The target was a beta-lactamase from Leptospira.

Target sequence: MKYIIFLLIVFSASVYAEEHGLQVSKIGTNVYVHTSYKLLKDGYFPSNGLVIGTEEGVVLVDTAWGEEQTSQLLGWVSKNLKKPVIAVIITHFHEDRAGGIEILKKLNIPSYAGKRTISFLKEEGKSLPEKSLKDNDNLVFGKTKMEILFPGPGHSKDNLVVWLPKSKILFGGCLVKSAEANEIGNTKDADLKEWPKTIRKLEKSFSKISILVPGHQSWGGREGLKRTLELLEVSK

Starting nanobody (VHH) binder, numbered sequentially along the chain: EVQLVESGGGLVQPGRSLTLSCAASGFTVENNVGGWYRQAPGKQRELVAAILLSFTNYADSVKGRFTISRDNAKNSIYLQMNSLRPEDTALYYCAAYVLSLKKDYWGQGTQVTVSS

Folding the sequences together gives this model.
């Protein structure tokens, strides 16, 4: 009771009184997680993407949550890495992934997405990525290789993952949940039948993951894959 | 009311320099996207340079010759154009994308003519 009351007071007062700004966390040589926030009923909720330093410039995986935080992300990169942003990979059509595309276009920064993502954005009348990715695609920037995979429907019907083979980092996006997640989250655009199959495909395809970065909340080892399956089973 | 007013265009010989200025009112340039575009006769309008906070980007055709900058105190955006070439001849527009309004705004344009 004491912890519940204290947690509610601290959680409510702290979150509503405090503005969360964009955060960037280093997770490997030239690899960072960018975390932006949206104010939900229960407080600020974190959303993750990647910043990848390459020999040719910086590659982002996903925008931040909206235009303002995407502008902060670009400012952080310019100030801290002092390299141009040369590509942004959009992993699905939702606002936390794609909400900054208009900023990218104004700055002439190329954005890439799968054909399904482009179709969904077009249907919603949103800003479109400039370049299309195949379901199995590879991007190479100098010596930095990124593997792009559409492993199947899950969180959405268009969700991509990004594999960095040298560092063994898998960006799962919203297809995977954090090991700390307590619920499956928003399933409005999900394919709940296929999602477990898609996760099992990831388990088979990526047997050696050093770091798994989910679309939301904390990252860690590969535990998020199993956690996602557990949460999908409970939500039945 | 948002307004953008360009100045500094003119006739100049190849190899010379010009500075374009864009005075903004109705919003602050510091936290919004600023840019310079150009349109040559018979061609589509193209981005020349863009600025957002400390981030800048340039069209390939002007990299190393043109520099975009911002003066927050004067609420103005500049384009320094060095080593001008005849193919730089165009009507140059100042533009802004105001994040809070999610809208583009354009100046009237200033002519730059690079000719012997």
């Amino acid at each position: 009771m004491k912890y519940i009351i204290f947690l509610l007071i601290v959680f409510s007062a702290s979150v509503y009184a405090e503005e969360h700004g964009l955060q960037v966390s280093k997770i490997g040589t030239n690899v960072y997680v960018h975390t932006s926030y949206k104010l939900l009923k229960d407080g600020y909720f974190p959303s993750n993407g990647l910043v990848i330093g390459t020999e040719e410039g910086v590659v982002l995986v996903d925008t931040a949550w909206g235009e303002e935080q995407t502008s902060q992300l670009l400012g952080w990169v310019s100030k801290n890495l002092k390299k141009p942003v040369i590509a942004v990979i959009i992993t699905h059509f939702h606002e936390d992934r794609a909400g900054g595309i208009e900023i990218l276009k104004k700055l002439n920064i190329p954005s890439y997405a799968g054909k399904r993502t482009i179709s969904f954005l077009k249907e919603e009348g949103k800003s479109l990525p400039e370049k299309s990715l195949k379901d199995n695609d590879n991007l190479v920037f100098g010596k930095t290789k990124m593997e792009i995979l559409f492993p199947g429907p899950g969180h959405s019907k268009d969700n991509l993952v990004v594999w960095l083979p040298k560092s063994k980092i898998l960006f799962g996006g919203c297809l995977v949940k954090s090991a700390e997640a307590n619920e499956i989250g928003n399933t409005k655009d999900a394919d709940l039948k296929e999602w477990p199959k898609t996760i099992r495909k990831l388990e088979k395809s990526f047997s050696k993951i050093s770091i798994l970065v989910p679309g939301h909340q904390s990252w860690g080892g590969r535990e998020g894959l199993k956690r996602t399956l557990e949460l999908l089973e409970v939500s039945k | 009311e948002v307004q953008l007013v360009e100045s500094g265009g003119g006739l100049v010989q190849p190899g010379r320099s010009l500075t374009l200025s864009c005075a903004a009112s109705g919003f602050t340039v510091e936290n919004n996207v600023g840019g310079w575009y150009r349109q040559a006769p018979g061609k589509q309008r193209e981005l020349v340079a863009a600025i957002l906070l400390s981030f800048t980007n340039y069209a390939d055709s002007v990299k190393g010759r043109f520099t975009i900058s911002r003066d927050n105190a004067k609420n103005s955006i500049y384009l320094q154009m060095n080593s001008l070439r005849p193919e730089d001849t165009a009507l140059y527009y100042c533009a802004a994308y105001v994040l809070s309004l999610k809208k583009d705004y354009w100046g009237q344009g200033t002519q730059v003519t690079v000719s012997s």

All structures and outcomes were computed rather than measured, so every effect on binding should be read as a prediction.

## Round 1: L99H

The binder substitution L99H, in CDR3, was inferior to the starting design by the score. Leucine had packed against target E67, E68 and I103. Histidine kept both glutamates but lost I103, while binder V33 gained a contact with target K106. The more polar ring was probably a poor replacement for an aliphatic chain resting on I103.

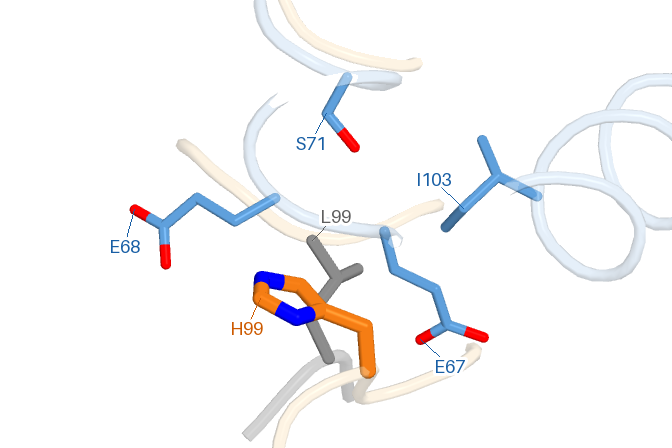
L99H, with the old side chain in gray, the new one in orange, and target E67, E68, S71 and I103 in blue. These views use one predicted model apiece and draw its polar contacts as dashes; the text counts only contacts that most of the models share.

## Round 2: I51Y

In CDR2, I51Y also proved inferior to the starting design, which remained the current lead. Both isoleucine and tyrosine only grazed target L107, so the interface contacts did not explain the result.

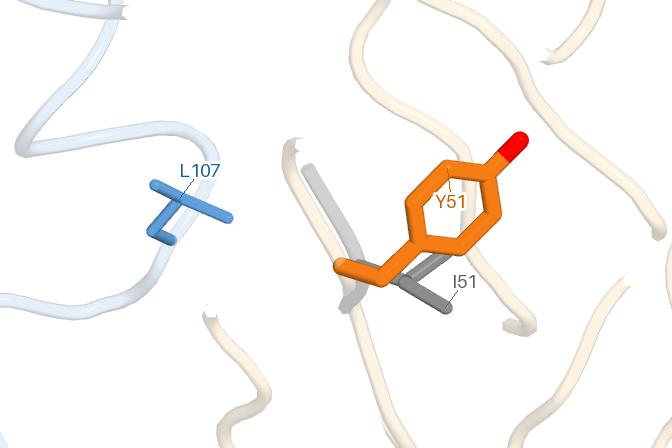
Binder I51Y beside target L107.

## Round 3: S54D

S54D, in CDR2, scored about level with the current lead and was not kept. Serine had hydrogen-bonded to target S78 through both its backbone and its side chain. Aspartate retained only the backbone bond, suggesting that the serine hydroxyl contributed little.

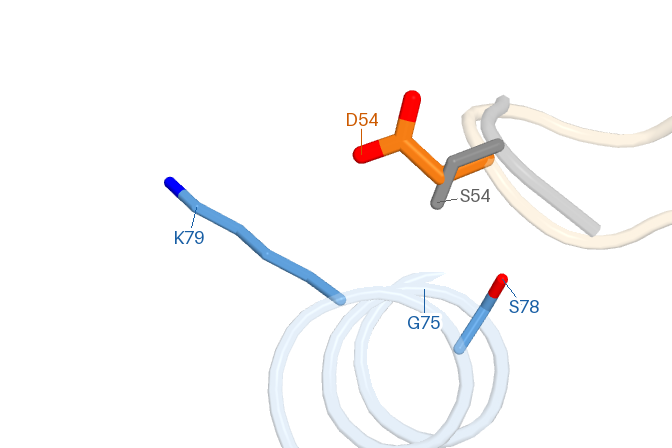
S54D with target G75, S78 and K79.

## Round 4: L99I

L99I was superior by the score and became the current lead. Isoleucine still packed against target E67 and I103 but no longer against E68. Branching closer to the backbone may have fitted this helical surface better while preserving the hydrophobic contact with I103, although no new contact accounted for the gain.

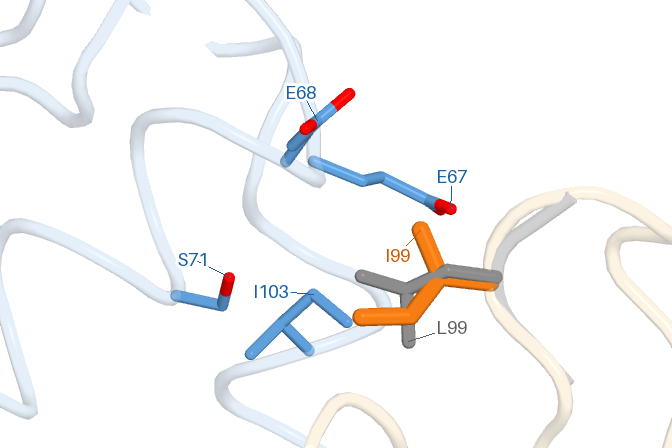
L99I with target E67, E68, S71 and I103.

## Round 5: N57R

Introducing N57R into CDR2 gave a design inferior to the current lead. Asparagine had hydrogen-bonded to the target backbone at L107 and N108. Arginine kept the N108 bond and exchanged L107 for the backbone of V85, while binder S54 gained a bond to target S78. The short amide appeared better matched to this helix end than the long, flexible arginine.

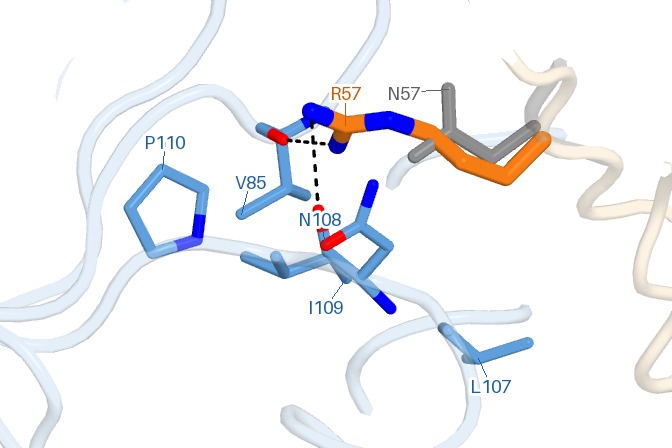
N57R with target V85, L107, N108, I109 and P110.

## Round 6: S54D with I99

S54D, now made in the design carrying L99I, left the score essentially unchanged and was not retained. Here serine had one hydrogen bond to the backbone of target G75 and another from its own backbone to target S78. Aspartate kept only the latter, again implying that the serine side chain was dispensable.

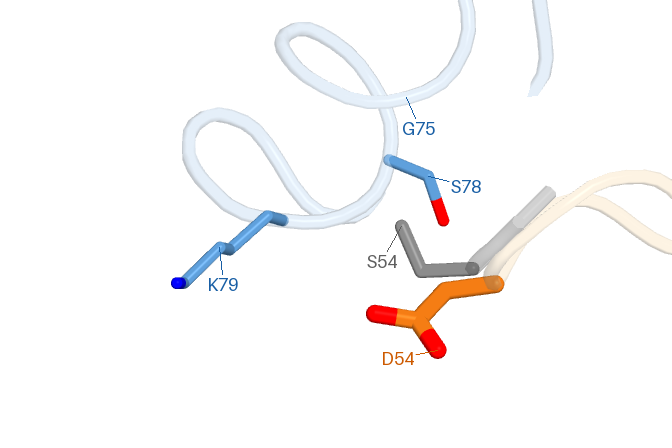
S54D beside target G75, S78 and K79.

## Round 7: Y97A

By the score, the CDR3 substitution Y97A was far inferior to the current lead. Tyrosine had hydrogen-bonded to target E67 and lain against E67, E102, I103 and K106. Alanine reached only K106, and binder S54 also lost its bond to target G75. A methyl group evidently could not replace a ring spanning I103 and the carbon portions of the surrounding charged side chains.

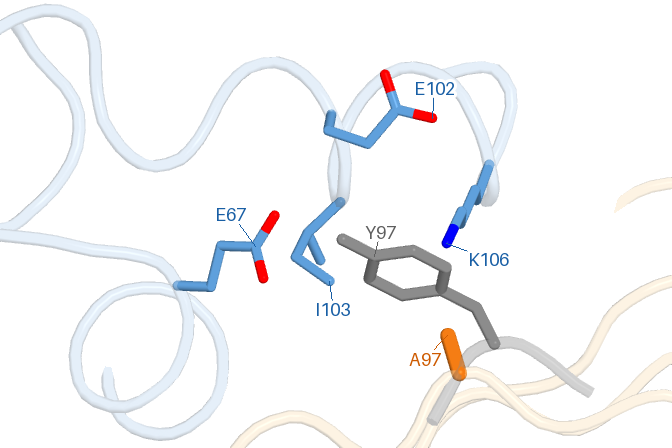
Y97A with target E67, E102, I103 and K106.

## Round 8: I99Y

I99Y produced a far inferior design. Where isoleucine had contacted target E67 and I103, tyrosine lay against E67 and E68. As with histidine, the ring seemed unable to settle against I103 and was left beside the acidic pair.

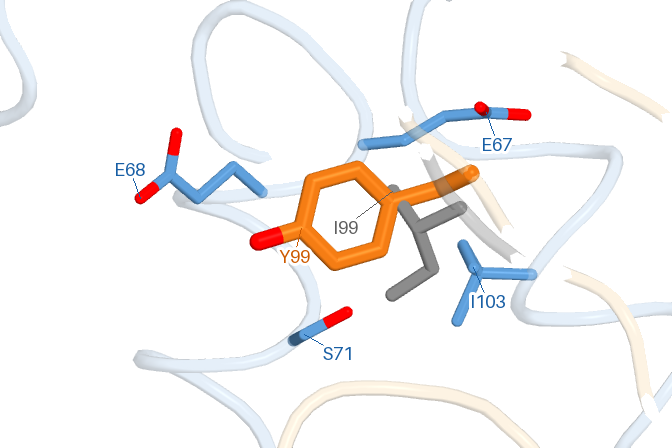
I99Y with target E67, E68, S71 and I103.

## Round 9: Y97D

With Y97D, the design was far inferior to the current lead. The complex could not be modeled reliably, so no new contacts could be assigned. Plausibly, the loss of the tyrosine's packing and hydrogen bond was compounded by a negative charge placed near target E67 and E102.

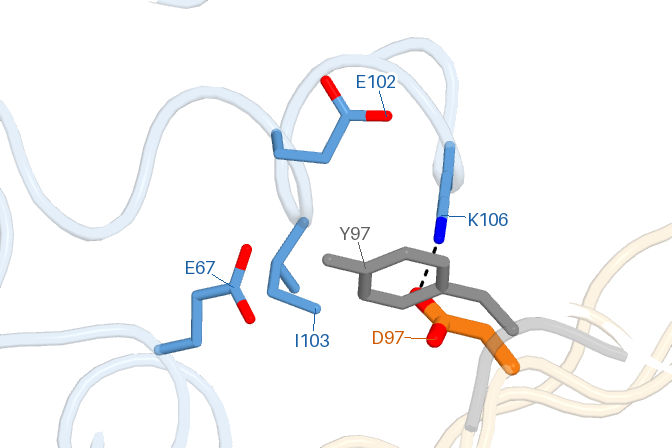
Y97D with target E67, E102, I103 and K106.

## Round 10: Y97F

Y97F was inferior by the score. Phenylalanine preserved the packing against target E67, E102, I103 and K106 but lacked the hydroxyl that bonded to E67. Set beside the larger penalty for alanine, this suggested that both the ring and its hydrogen bond contributed to predicted binding.

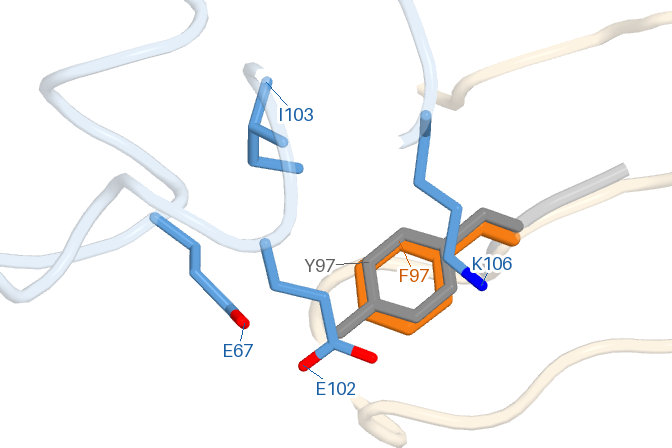
Y97F with target E67, E102, I103 and K106.

## Round 11: K102V

The binder's CDR3 substitution K102V came out inferior to the current lead. Lysine had formed a salt bridge with target E67, which valine scarcely reached, and the bond from binder S54 to target G75 also disappeared. Losing a positive charge next to this acidic part of the target was the likely cost.

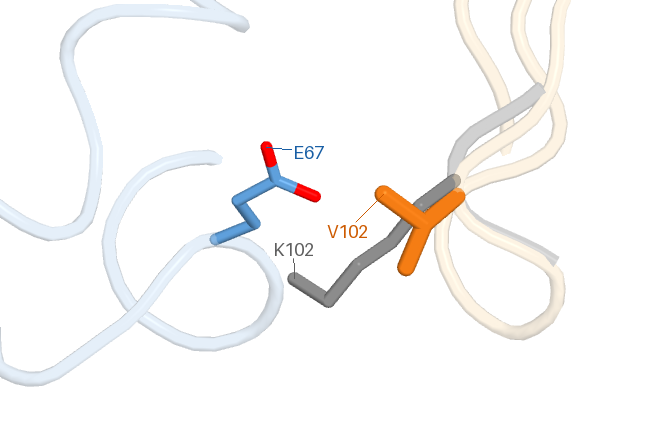
Binder K102V beside target E67.

## Round 12: I99W

The score rated I99W far inferior to the current lead. Tryptophan kept target E67 and picked up E68 but gave up I103. Every ring tried at this position thus showed the same contacts, and the larger ones fared worst, consistent with a site suited to a compact aliphatic side chain.

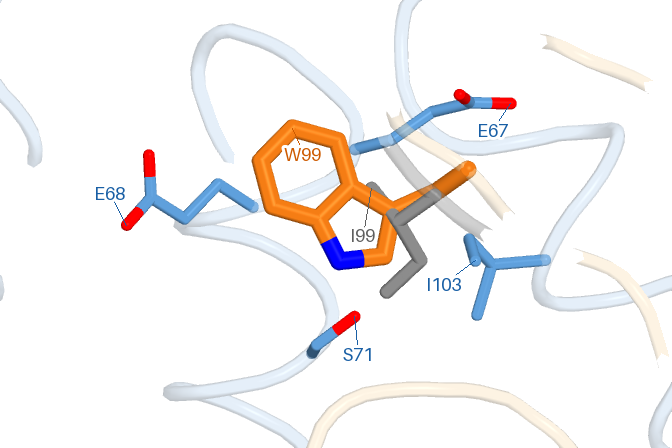
I99W with target E67, E68, S71 and I103.

## Round 13: F55D

F55D, in CDR2, was inferior by the score. Phenylalanine had covered the hydrophobic target residues V85, L107 and I109, whereas aspartate merely brushed L74 and S78. Binder S54 lost its bonds to target G75 and S78, and the salt bridge from binder K102 to target E67 gave way to simple packing. Binder N57 gained packing against target L107. A small, charged side chain presumably suited this nonpolar patch poorly and unsettled contacts beyond it.

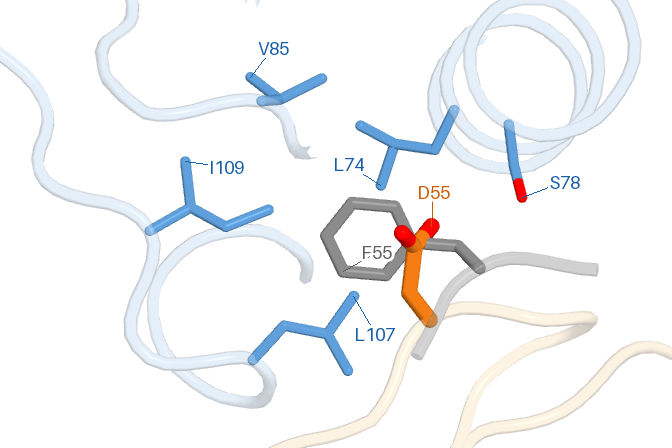
F55D with target L74, S78, V85, L107 and I109.

## Round 14: F55Y

F55Y proved superior and joined L99I in the current lead. Tyrosine retained the contacts with target V85, L107 and I109, extended them to L74 and S78, and hydrogen-bonded to the backbone of V85. The gain probably came from keeping a ring on the hydrophobic patch while pairing a hydroxyl with the adjacent main chain.

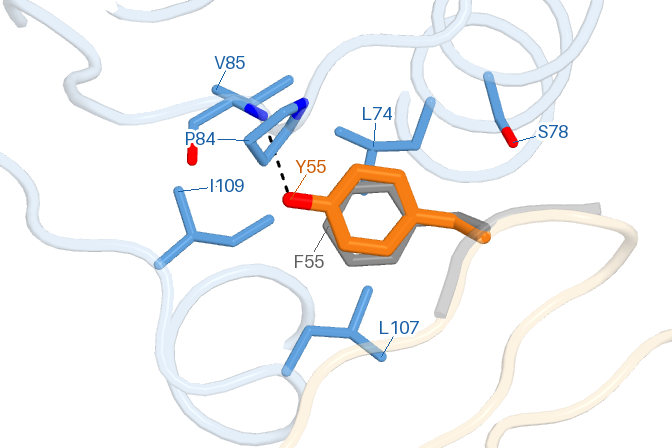
F55Y with target L74, S78, P84, V85, L107 and I109.

## Round 15: L52V

The CDR2 substitution L52V was superior by the score and was carried forward with F55Y/L99I. Like leucine, valine packed against target S71 and L107. Elsewhere, binder L53 gained a contact with target Q72, and binder N57 lost its bond to the backbone of target N108. The shorter side chain may have let CDR2 sit more comfortably against the target helix.

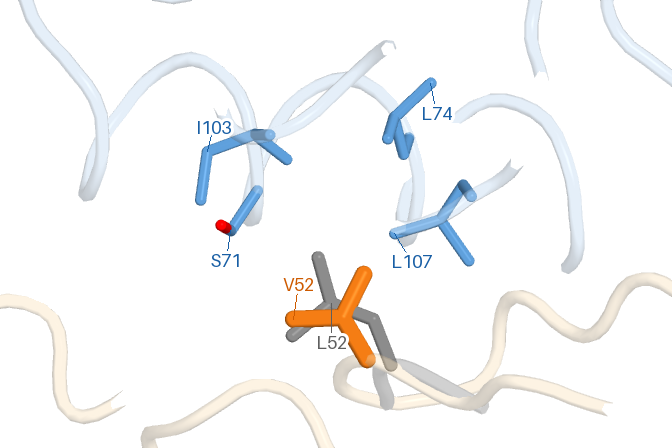
L52V with target S71, L74, I103 and L107.

## Round 16: V52H

Against the current lead, V52H was far inferior. Histidine still touched target L107 and replaced the packing at S71 with a hydrogen bond. Binder L53 shifted from target Q72 to L74, binder S54 traded its bond to target G75 for another to S78, and binder N57 gained a bond to the backbone of target K106. Binder A50 lost contact with target L107. The bulkier, polar ring probably displaced the loop at a cost that the new bonds did not repay.

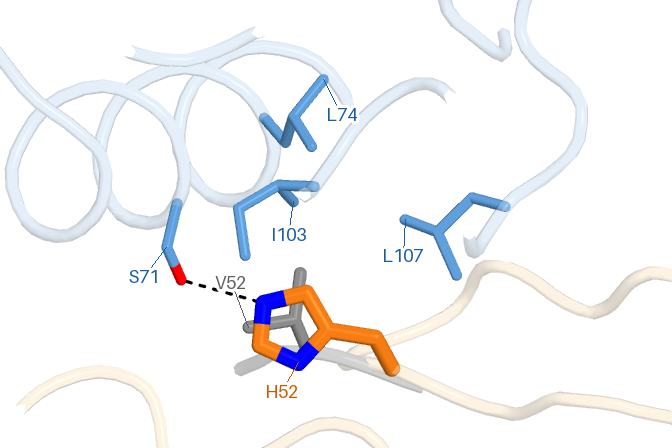
V52H with target S71, L74, I103 and L107.

## Round 17: S54T

S54T was comparable to the current lead by the score, and serine was retained. Threonine preserved the hydrogen bonds to target G75 and S78 and added packing against K79. The extra contact brought no evident benefit, in keeping with a tolerant position.

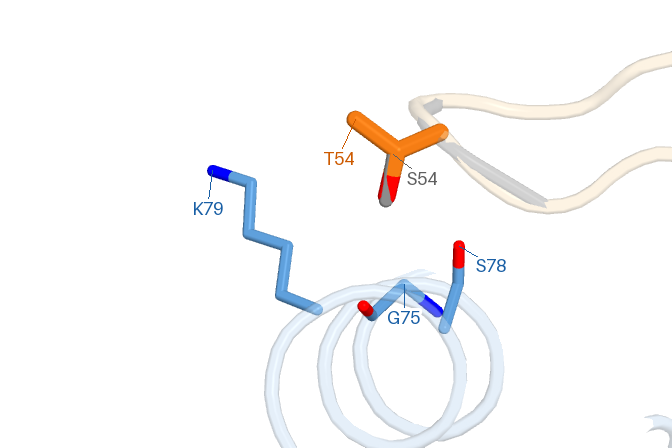
S54T with target G75, S78 and K79.

## Final design and target preferences

The best design overall carried L52V/F55Y/L99I and was far superior to the starting design by the score, with a confidently predicted interface.

Final sequence: EVQLVESGGGLVQPGRSLTLSCAASGFTVENNVGGWYRQAPGKQRELVAAIVLSYTNYADSVKGRFTISRDNAKNSIYLQMNSLRPEDTALYYCAAYVISLKKDYWGQGTQVTVSS

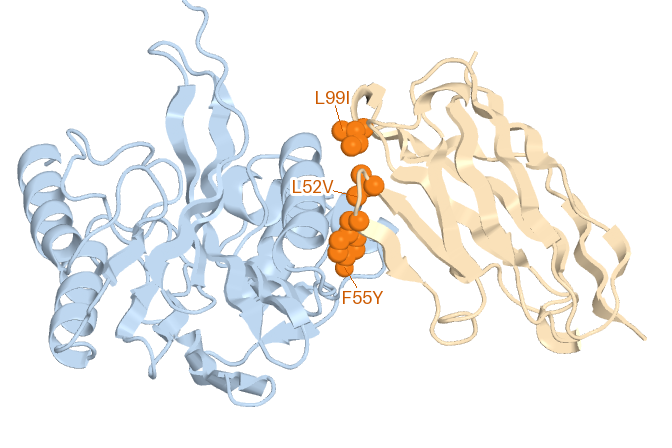
The whole final complex, with the target in pale blue, the binder in pale orange, and the side chains changed by L52V/F55Y/L99I as orange spheres.

The predictions favored an interface carried by two binder tyrosines. In CDR2, Y55 covered the hydrophobic patch around target V85, L107 and I109 and bonded to the V85 backbone. In CDR3, Y97 lay across target E67, E102, I103 and K106 and bonded to E67. At both positions tyrosine outscored phenylalanine, and aspartate was disfavored.

Beside these anchors, the predictions favored compact, branched aliphatic side chains: valine at binder position 52, against target S71 and L107, and isoleucine at position 99, against target E67 and I103. They also favored keeping binder K102 for its salt bridge to target E67, and the short amide of binder N57 for its bond to the target backbone. Binder position 54 accepted serine, threonine or aspartate, each of which kept the backbone bond to target S78.

The changes to avoid in the binder, by the same predictions, were rings at position 99, histidine at 52, tyrosine at 51, arginine at 57, loss of the charge at 102, and removal of either aromatic anchor.